# A nanobody against a PTS EIIB domain

The target is a PTS EIIB type-3 domain-containing protein from Bacilli. Its binding site combines helices and loops, with exposed nonpolar side chains among charged ones.

Target sequence: MANILLCCNEGMSTSFLVKKMQEVADANGLKVKIWAVSEPKVDTESKEADVVLLGPQIAFMRDTIAERLGTRIPVQAINAEDFGRLNASKILKEGLMLIRKNREEKGE

Starting nanobody, 116 residues: EVQLVESGGGQVETGGSLRLSCQASGSTSSIYLVAWFRQRPGKEREFVATIFIKDGFTTYGSSVKGRFTISRDNAKSTVYLQMNSLKPEDTAVYYCYAYSKSGESWGQGTQVTVSS

Modelled complex:
């Protein structure tokens, strides 16, 4: 099971992206949990996440958020073009690759 | 539900400009984003540009970045695609797309032809 947390700015819902990513995961038989929160909730919600993916509007906060969460889970901004075209397959794949890479670096 | 009508297509010489319009009607307050896609002859439909309605964030396909600008007029429920420095490879049917609370909506398309 891979737990993927999307984080966005206060003024934007990413529920549409969560839905499309879950559809891609289901179609490929992948066991994932995907949910989205606004930035003020990321510290609490990330405790149950394997990766945090940031909406491109708050990409500038990536380093600050990563420092607050420590080095236990990867934090990465979503590519703006992928986000704008709703490329759920690529975003999901990149999230899963970050989880795998982090687990490998930590000896699983 | 959301309906989309494109306009502004036509023929233009290489190096020229066109502005496409996409007027939305119906449940327009539920629209999260509006995008333009295009289908070149013999090719798959490809991404051109997106604007997110609430915060105005925009993004572009690599082949059009720097030449095309997406913008909006919320009062008119209209999104524009300003196309500058047009090339023959920009010849395509351009489709307006919206993603809203009720799902996806597509326009019927408008032809853009760039002559050499």
């Amino acid at each position: 099971m891979a737990n993927i947390l999307l984080c966005c700015n206060e003024g934007m819902s990413t529920s549409f992206l969560v839905k499309k990513m879950q559809e891609v995961a289901d179609a490929n038989g992948l066991k994932v949990k995907i949910w989205a929160v606004s930035e003020p909730k990321v510290d609490t919600e990330s405790k149950e996440a394997d990766v945090v993916l940031l909406g491109p509007q708050i990409a500038f906060m990536r380093d600050t958020i990563a420092e607050r969460l420590g080095t236990r889970i990867p934090v990465q901004a979503i590519n703006a073009e992928d986000f704008g075209r709703l490329n759920a397959s690529k975003i999901l794949k990149e999230g899963l690759m970050l989880i795998r890479k982090n687990r490998e670096e930590k000896g699983e | 539900e959301v309906q989309l009508v494109e306009s502004g297509g036509g023929q233009v010489e290489t190096g020229g400009s066109l502005r496409l319009s996409c007027q939305a009607s119906g449940s327009t307050s539920s629209i999260y984003l509006v995008a333009w896609f295009r289908q070149r002859p013999g090719k798959e439909r490809e991404f051109v540009a997106t604007i997110f309605i609430k915060d105005g964030f925009t993004t572009y396909g690599s082949s059009v970045k720097g030449r095309f600008t997406i913008s909006r007029d919320n009062a008119k429920s209209t999104v524009y695609l300003q196309m500058n420095s047009l090339k023959p490879e920009d010849t395509a049917v351009y489709y307006c797309y919206a993603y809203s609370k009720s799902g996806e909506s597509w326009g019927q398309g408008t032809q853009v032809t760039v002559s050499s």

All structures and binding effects here are computed rather than measured, and may be mistaken. Numbering is sequential along each chain, not by an antibody scheme. Each variant mutates the reference, meaning the best binder so far.

## CDR2 and the target's Pro56–Gln57 loop

Problem: Binder Lys54 touches target Gly11, Phe57 rests on target Pro56 and Gln57, and Thr59 meets target Ala80 and Gly84, hydrogen-bonding to Ala80's backbone. Following K54G+F57Y+T59I, how does binding compare with the starting design's?

Solution: The variant is predicted to bind better and becomes the reference. Gly54 makes no steady contact, Tyr57 adds target Met12, and Ile59 trades the hydrogen bond for contact with target Phe83. Binder Phe37 also reaches target Arg85. Broader packing may explain the gain, though no single mutation can claim it.

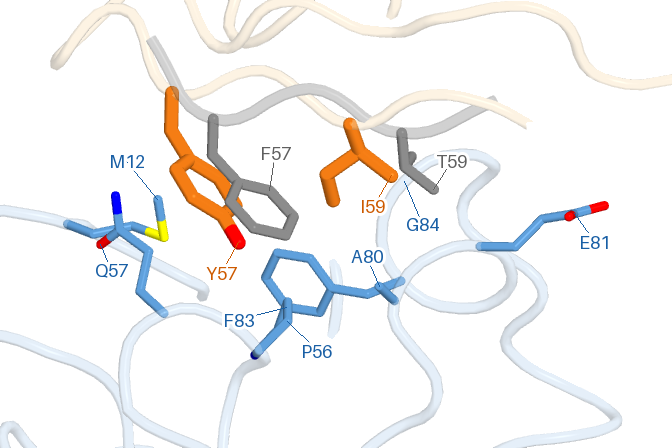
T59I+F57Y near target Met12, Pro56, Ala80 and Phe83, with old side chains gray, new ones orange and target residues blue. The close-ups each come from a single predicted structure, whose polar contacts are dashed; the text counts only contacts that most of the models share.

## CDR1 and CDR3 beside target Leu86

Problem: Binder Tyr97 only grazes target Leu86. What does Y97H do to affinity?

Solution: Predicted affinity decreases. His97 has no steady target contact. So faint an original contact explains little; perhaps tyrosine helps support CDR3.

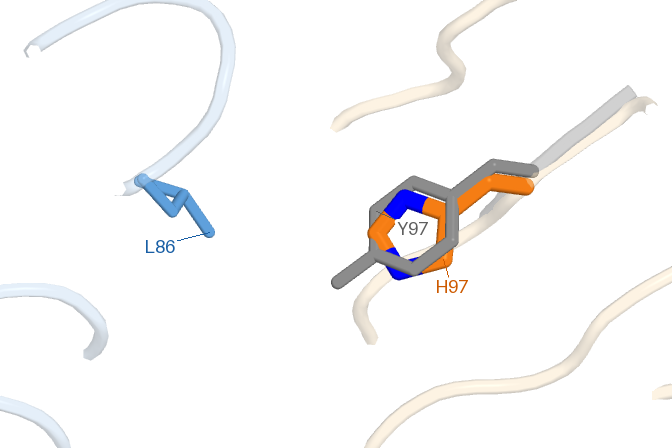
Y97H beside target Leu86.

Problem: Binder Tyr99 lies against target Phe16, Lys20 and Leu86. How would you characterise the impact of Y99W on the bound state?

Solution: The modelled bound state is greatly destabilised, and the binder cannot be placed reliably. The larger indole may not fit where tyrosine does.

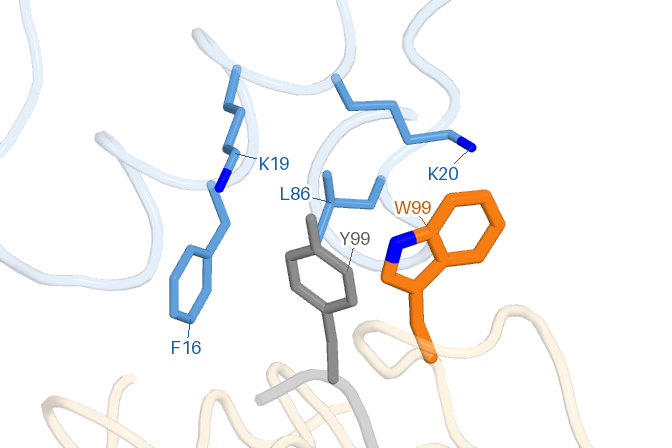
Y99W among target Phe16, Lys20 and Leu86.

Problem: Binder Leu33, in CDR1, touches target Phe16 and Leu86. Briefly, what does L33M do for binding?

Solution: It improves predicted binding and is carried forward. Met33 touches only target Leu86, so the contacts do not explain the gain. Its flexible, unbranched chain might settle more easily.

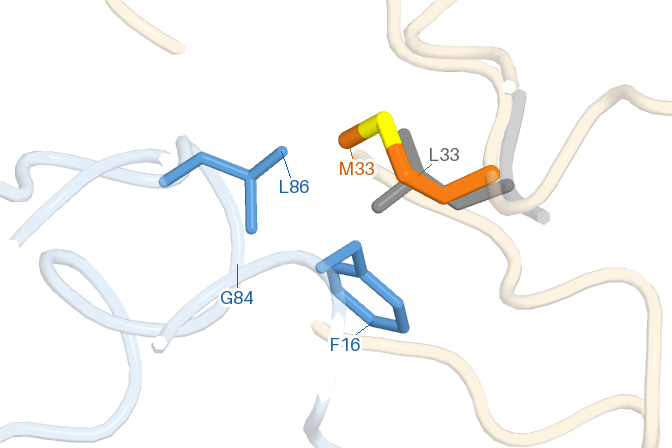
L33M near target Phe16, Gly84 and Leu86.

## Around target Phe16 and Gly84

Problem: Binder Phe52 nestles against target Met12, Phe16 and Phe83, and Tyr99 against target Phe16, Lys20 and Leu86. Should F52R+Y99H worry us?

Solution: Yes, binding is predicted to worsen sharply, with no dependable pose. A charge and a smaller polar ring probably suit this greasy surface poorly, though their effects cannot be separated.

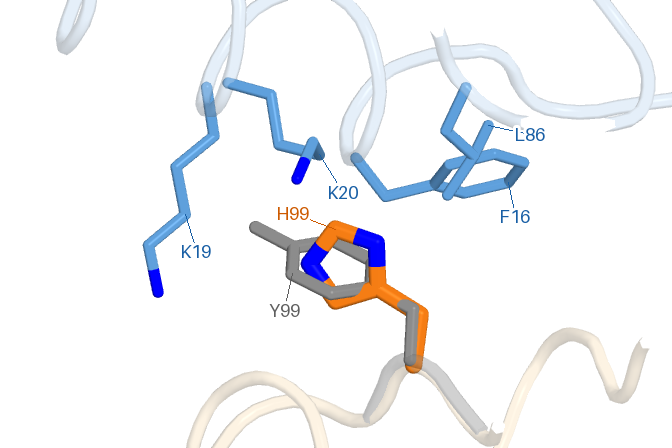
Y99H, overlaid on the earlier pose, near target Phe16, Lys20 and Leu86.

Problem: Binder Thr50 hydrogen-bonds to the backbone of target Gly84, Phe52 covers target Met12, Phe16 and Phe83, and Glu104 forms a salt bridge with target Lys20. Does T50G+F52G+E104R make a weaker binder?

Solution: Yes, far weaker by prediction, and no clear complex emerges. The glycines remove a hydroxyl and a ring, while arginine puts positive charge near a lysine. Any of these could contribute.

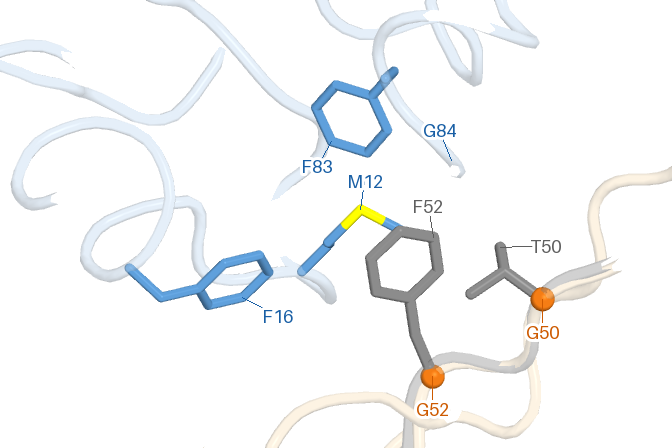
F52G+T50G, overlaid on the earlier pose, near target Met12, Phe16, Phe83 and Gly84.

Problem: Binder Tyr99 and Glu104 both engage target Lys20, through packing and charge respectively. Following Y99Q+E104Q, how does the variant compare with the reference?

Solution: It is expected to bind far worse, and its placement is uncertain. Glutamine supplies neither an aromatic face nor a negative charge, so both interactions may suffer.

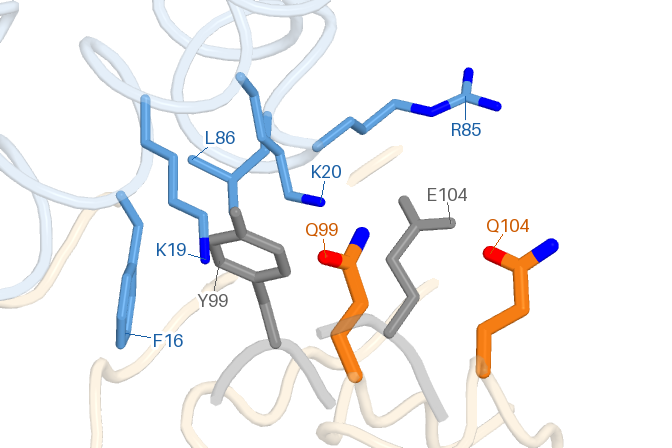
Y99Q+E104Q near target Phe16, Lys20 and Leu86.

Problem: Binder Thr50 sits against target Gly84 and hydrogen-bonds to its backbone. How does T50V affect affinity?

Solution: Computed affinity falls steeply, leaving no trustworthy pose. Valine has nearly threonine's shape, with a methyl in place of the hydroxyl, which points to the lost hydrogen bond as the cause.

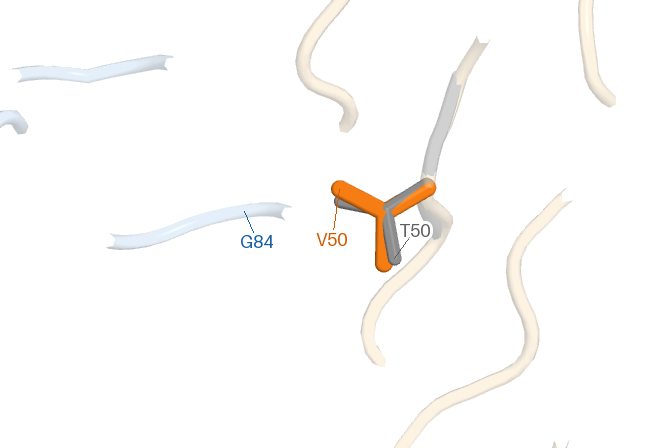
T50V, overlaid on the earlier pose, beside target Gly84.

Problem: Binder Tyr32 touches target Phe16, while Tyr99 spans target Phe16, Lys20 and Leu86. What does Y32F+Y99R do to the bound state?

Solution: It is predicted to be destabilised. Phe32 adds target Met12 and Ser13, but Arg99 keeps only target Phe16. Other contacts shift too: binder Phe52 exchanges target Phe16 for Ser13, and binder Phe37 loses target Arg85. The losses plausibly outweigh the gains.

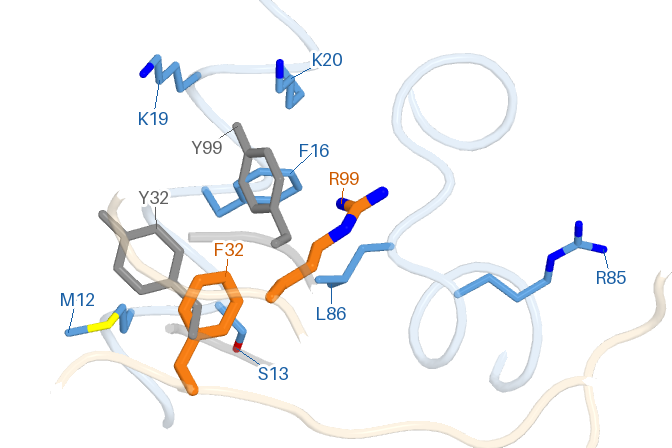
Y99R+Y32F near target Met12, Ser13, Phe16 and Lys20.

Problem: In this reference, binder Ile59 contacts target Ala80 and Gly84. In short, what does I59N mean for binding?

Solution: It severely impairs predicted binding, and no reliable arrangement is found. Asparagine is probably too polar for this patch, and lacks the β-branch shared by isoleucine and the original threonine.

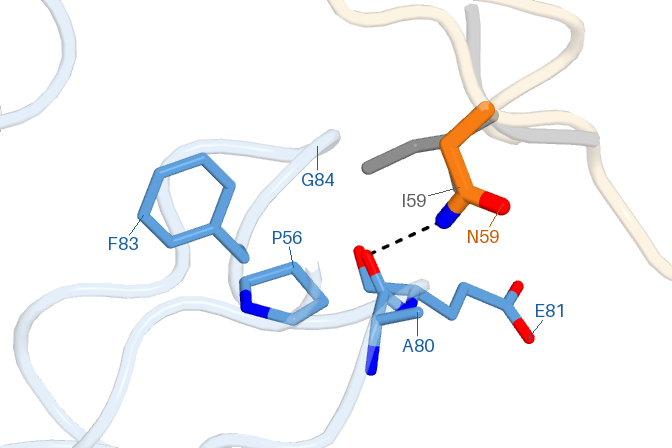
I59N near target Ala80, Phe83 and Gly84.

Problem: Binder Phe52 presses against target Met12, Phe16 and Phe83. Is F52Y cause for concern?

Solution: Yes, binding is predicted to worsen. Tyr52 keeps those contacts and hydrogen-bonds to the backbone of target Phe83. Binder Ile59 gains target Phe83, while binder Tyr57 loses target Met12. Stripping water from the hydroxyl may cost more than the new bond repays.

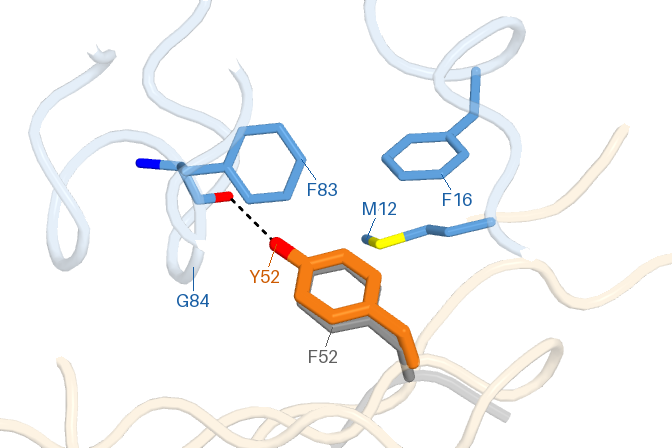
F52Y among target Met12, Phe16 and Phe83.

## CDR2 and the neighbouring loops

Problem: Binder Val34, in CDR1, has no steady target contact, and Asp55, in CDR2, touches target Met12. Does V34I+D55E weaken the binder?

Solution: No, it is predicted to bind more strongly and becomes the reference. Ile34 still makes no steady contact, and Glu55 keeps target Met12. Binder Phe52 gains target Gly84, and binder Tyr57 trades target Met12 for Pro56. Either larger side chain might subtly reseat CDR2.

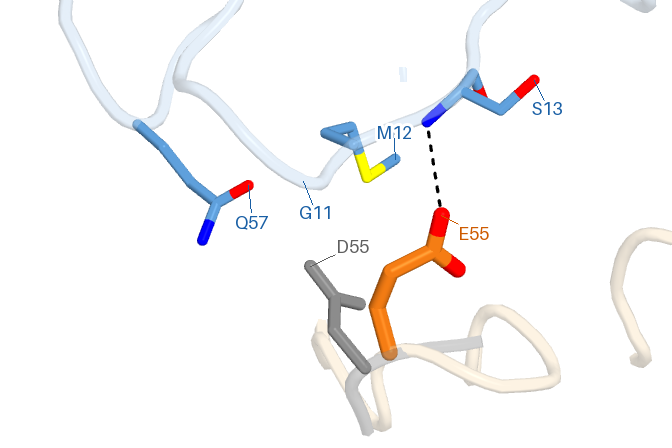
D55E near target Gly11, Met12, Ser13 and Gln57.

Problem: Binder Tyr57 now meets target Pro56, Gln57 and Phe83; Ile59 meets target Ala80, Phe83 and Gly84; Tyr99 meets target Phe16, Lys20 and Leu86. How does Y57F+I59L+Y99Q compare with the reference?

Solution: Modelled binding is far worse, with no convincing pose. Losing the ring at 99 is the most drastic change and a reasonable suspect, but the conservative mutations may also matter.

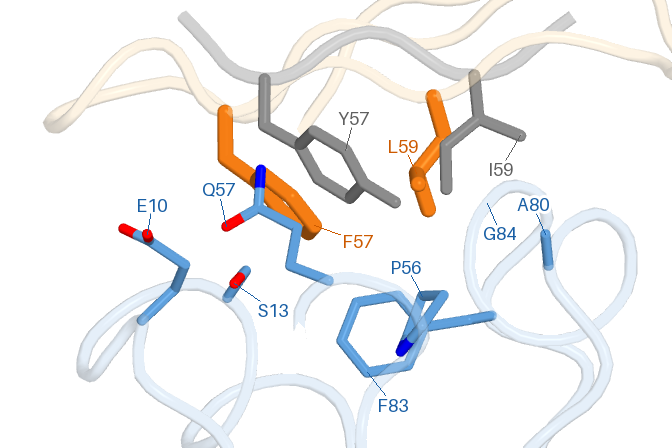
I59L+Y57F near target Pro56, Gln57, Ala80 and Phe83.

Problem: Binder Tyr32, Phe52 and Tyr99 all touch target Phe16. How would you evaluate the effect of Y32D+F52Y+Y99R on affinity?

Solution: Predicted affinity drops greatly, and the binding geometry is unresolved. F52Y is unfavourable alone, and replacing two rings with charges beside a phenylalanine probably adds to the cost.

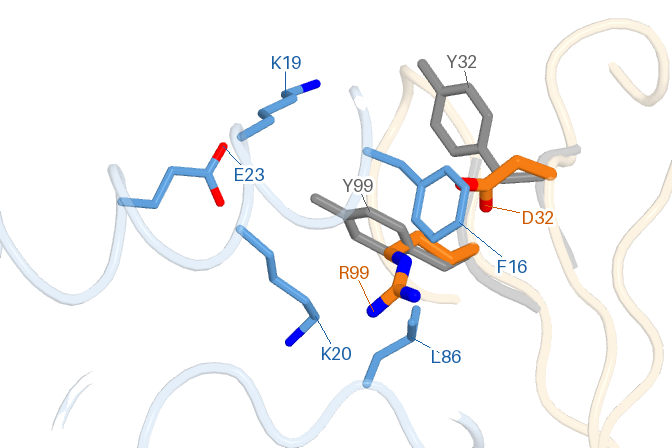
Y99R+Y32D, overlaid on the earlier pose, near target Phe16, Lys20 and Leu86.

Problem: Binder Thr50 hydrogen-bonds to target Gly84, and Phe52 contacts target Met12, Phe16, Phe83 and Gly84. How does T50D+F52Y affect the bound state?

Solution: The computed bound state is strongly destabilised and has no well-defined pose. Beyond the cost of Tyr52, aspartate may bury a charge, and it cannot donate a hydrogen bond as threonine can.

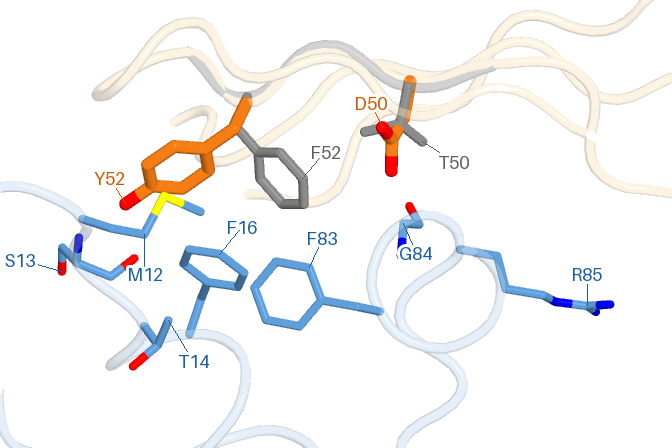
F52Y+T50D, overlaid on the earlier pose, near target Met12, Phe16, Phe83 and Gly84.

## The rim and the centre

Problem: Binder Tyr97 lightly brushes target Lys20 and Leu86. Briefly, how does Y97L affect binding?

Solution: It greatly impairs predicted binding. Leu97 makes no lasting contact, and binder Phe52 loses target Gly84. These small changes hardly explain so large an effect; as with histidine, the binder may lose internal support.

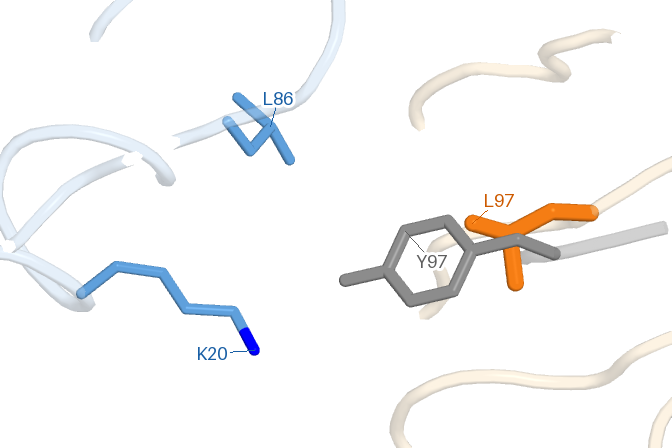
Y97L beside target Lys20 and Leu86.

Problem: Binder Tyr57 lies across target Pro56, Gln57 and Phe83. Need we worry about Y57T?

Solution: Yes, binding is expected to worsen. Thr57 touches and hydrogen-bonds to target Gln57 but loses the other two partners. The bond apparently cannot replace a ring's broad packing.

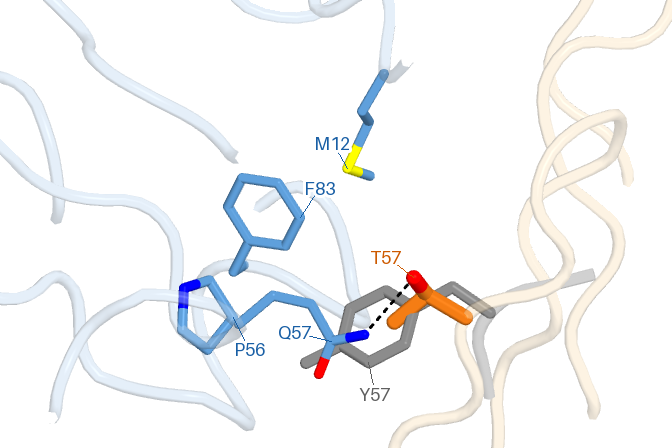
Y57T near target Pro56, Gln57 and Phe83.

Problem: Binder Thr50 hydrogen-bonds to target Gly84, Ile59 covers target Ala80, Phe83 and Gly84, and Tyr99 contacts target Phe16, Lys20 and Leu86. Does T50L+I59N+Y99R give a weaker binder?

Solution: Yes, predicted binding is much weaker, with no credible placement. I59N is very costly alone, and removing the hydroxyl at 50 and the ring at 99 probably compounds it.

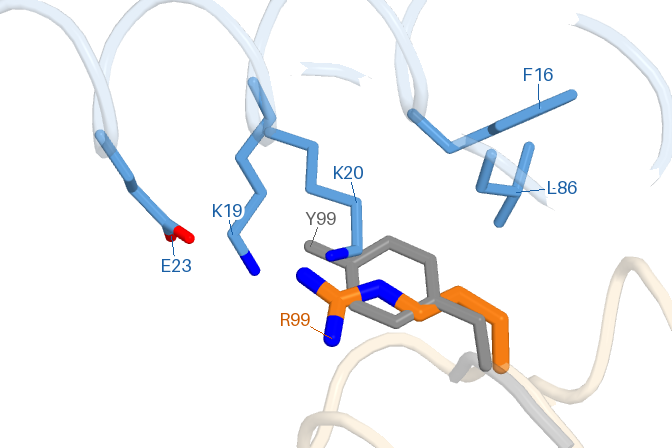
Y99R, overlaid on the earlier pose, near target Phe16, Lys20 and Leu86.

## The whole interface

The best design carries L33M+V34I+K54G+D55E+F57Y+T59I. It is predicted to bind far better than the start, with a confidently modelled interface.

Final sequence: EVQLVESGGGQVETGGSLRLSCQASGSTSSIYMIAWFRQRPGKEREFVATIFIGEGYTIYGSSVKGRFTISRDNAKSTVYLQMNSLKPEDTAVYYCYAYSKSGESWGQGTQVTVSS

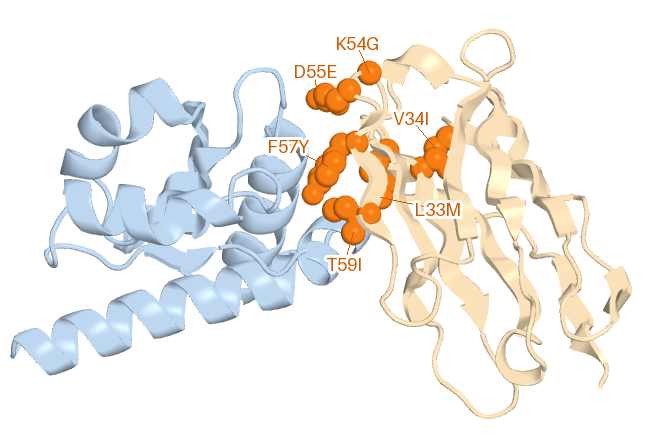
The final complex, with the target pale blue, the binder pale orange and side chains that differ from the start as orange spheres.

What, then, does this target want? In CDR2, the predictions favour threonine at 50 to hydrogen-bond with target Gly84, phenylalanine at 52 against target Met12, Phe16 and Phe83, an aromatic ring at 57 over target Pro56, and nonpolar isoleucine at 59 beside target Ala80.

Elsewhere they favour methionine at 33 against target Leu86, tyrosine at 99 between target Phe16, Lys20 and Leu86, and tyrosine at 97 despite its faint contacts. Binder Glu104 pairs with target Lys20, though its contribution is never isolated. Framework Phe37 and Phe47 cover target Arg85 and remain untested.

The predictions argue against removing the hydroxyl at 50, adding one at 52, placing asparagine at 59, enlarging the ring at 99, or swapping interface rings for small or charged side chains. On this surface, a new hydrogen bond appears to be a poor substitute for well-fitted nonpolar packing.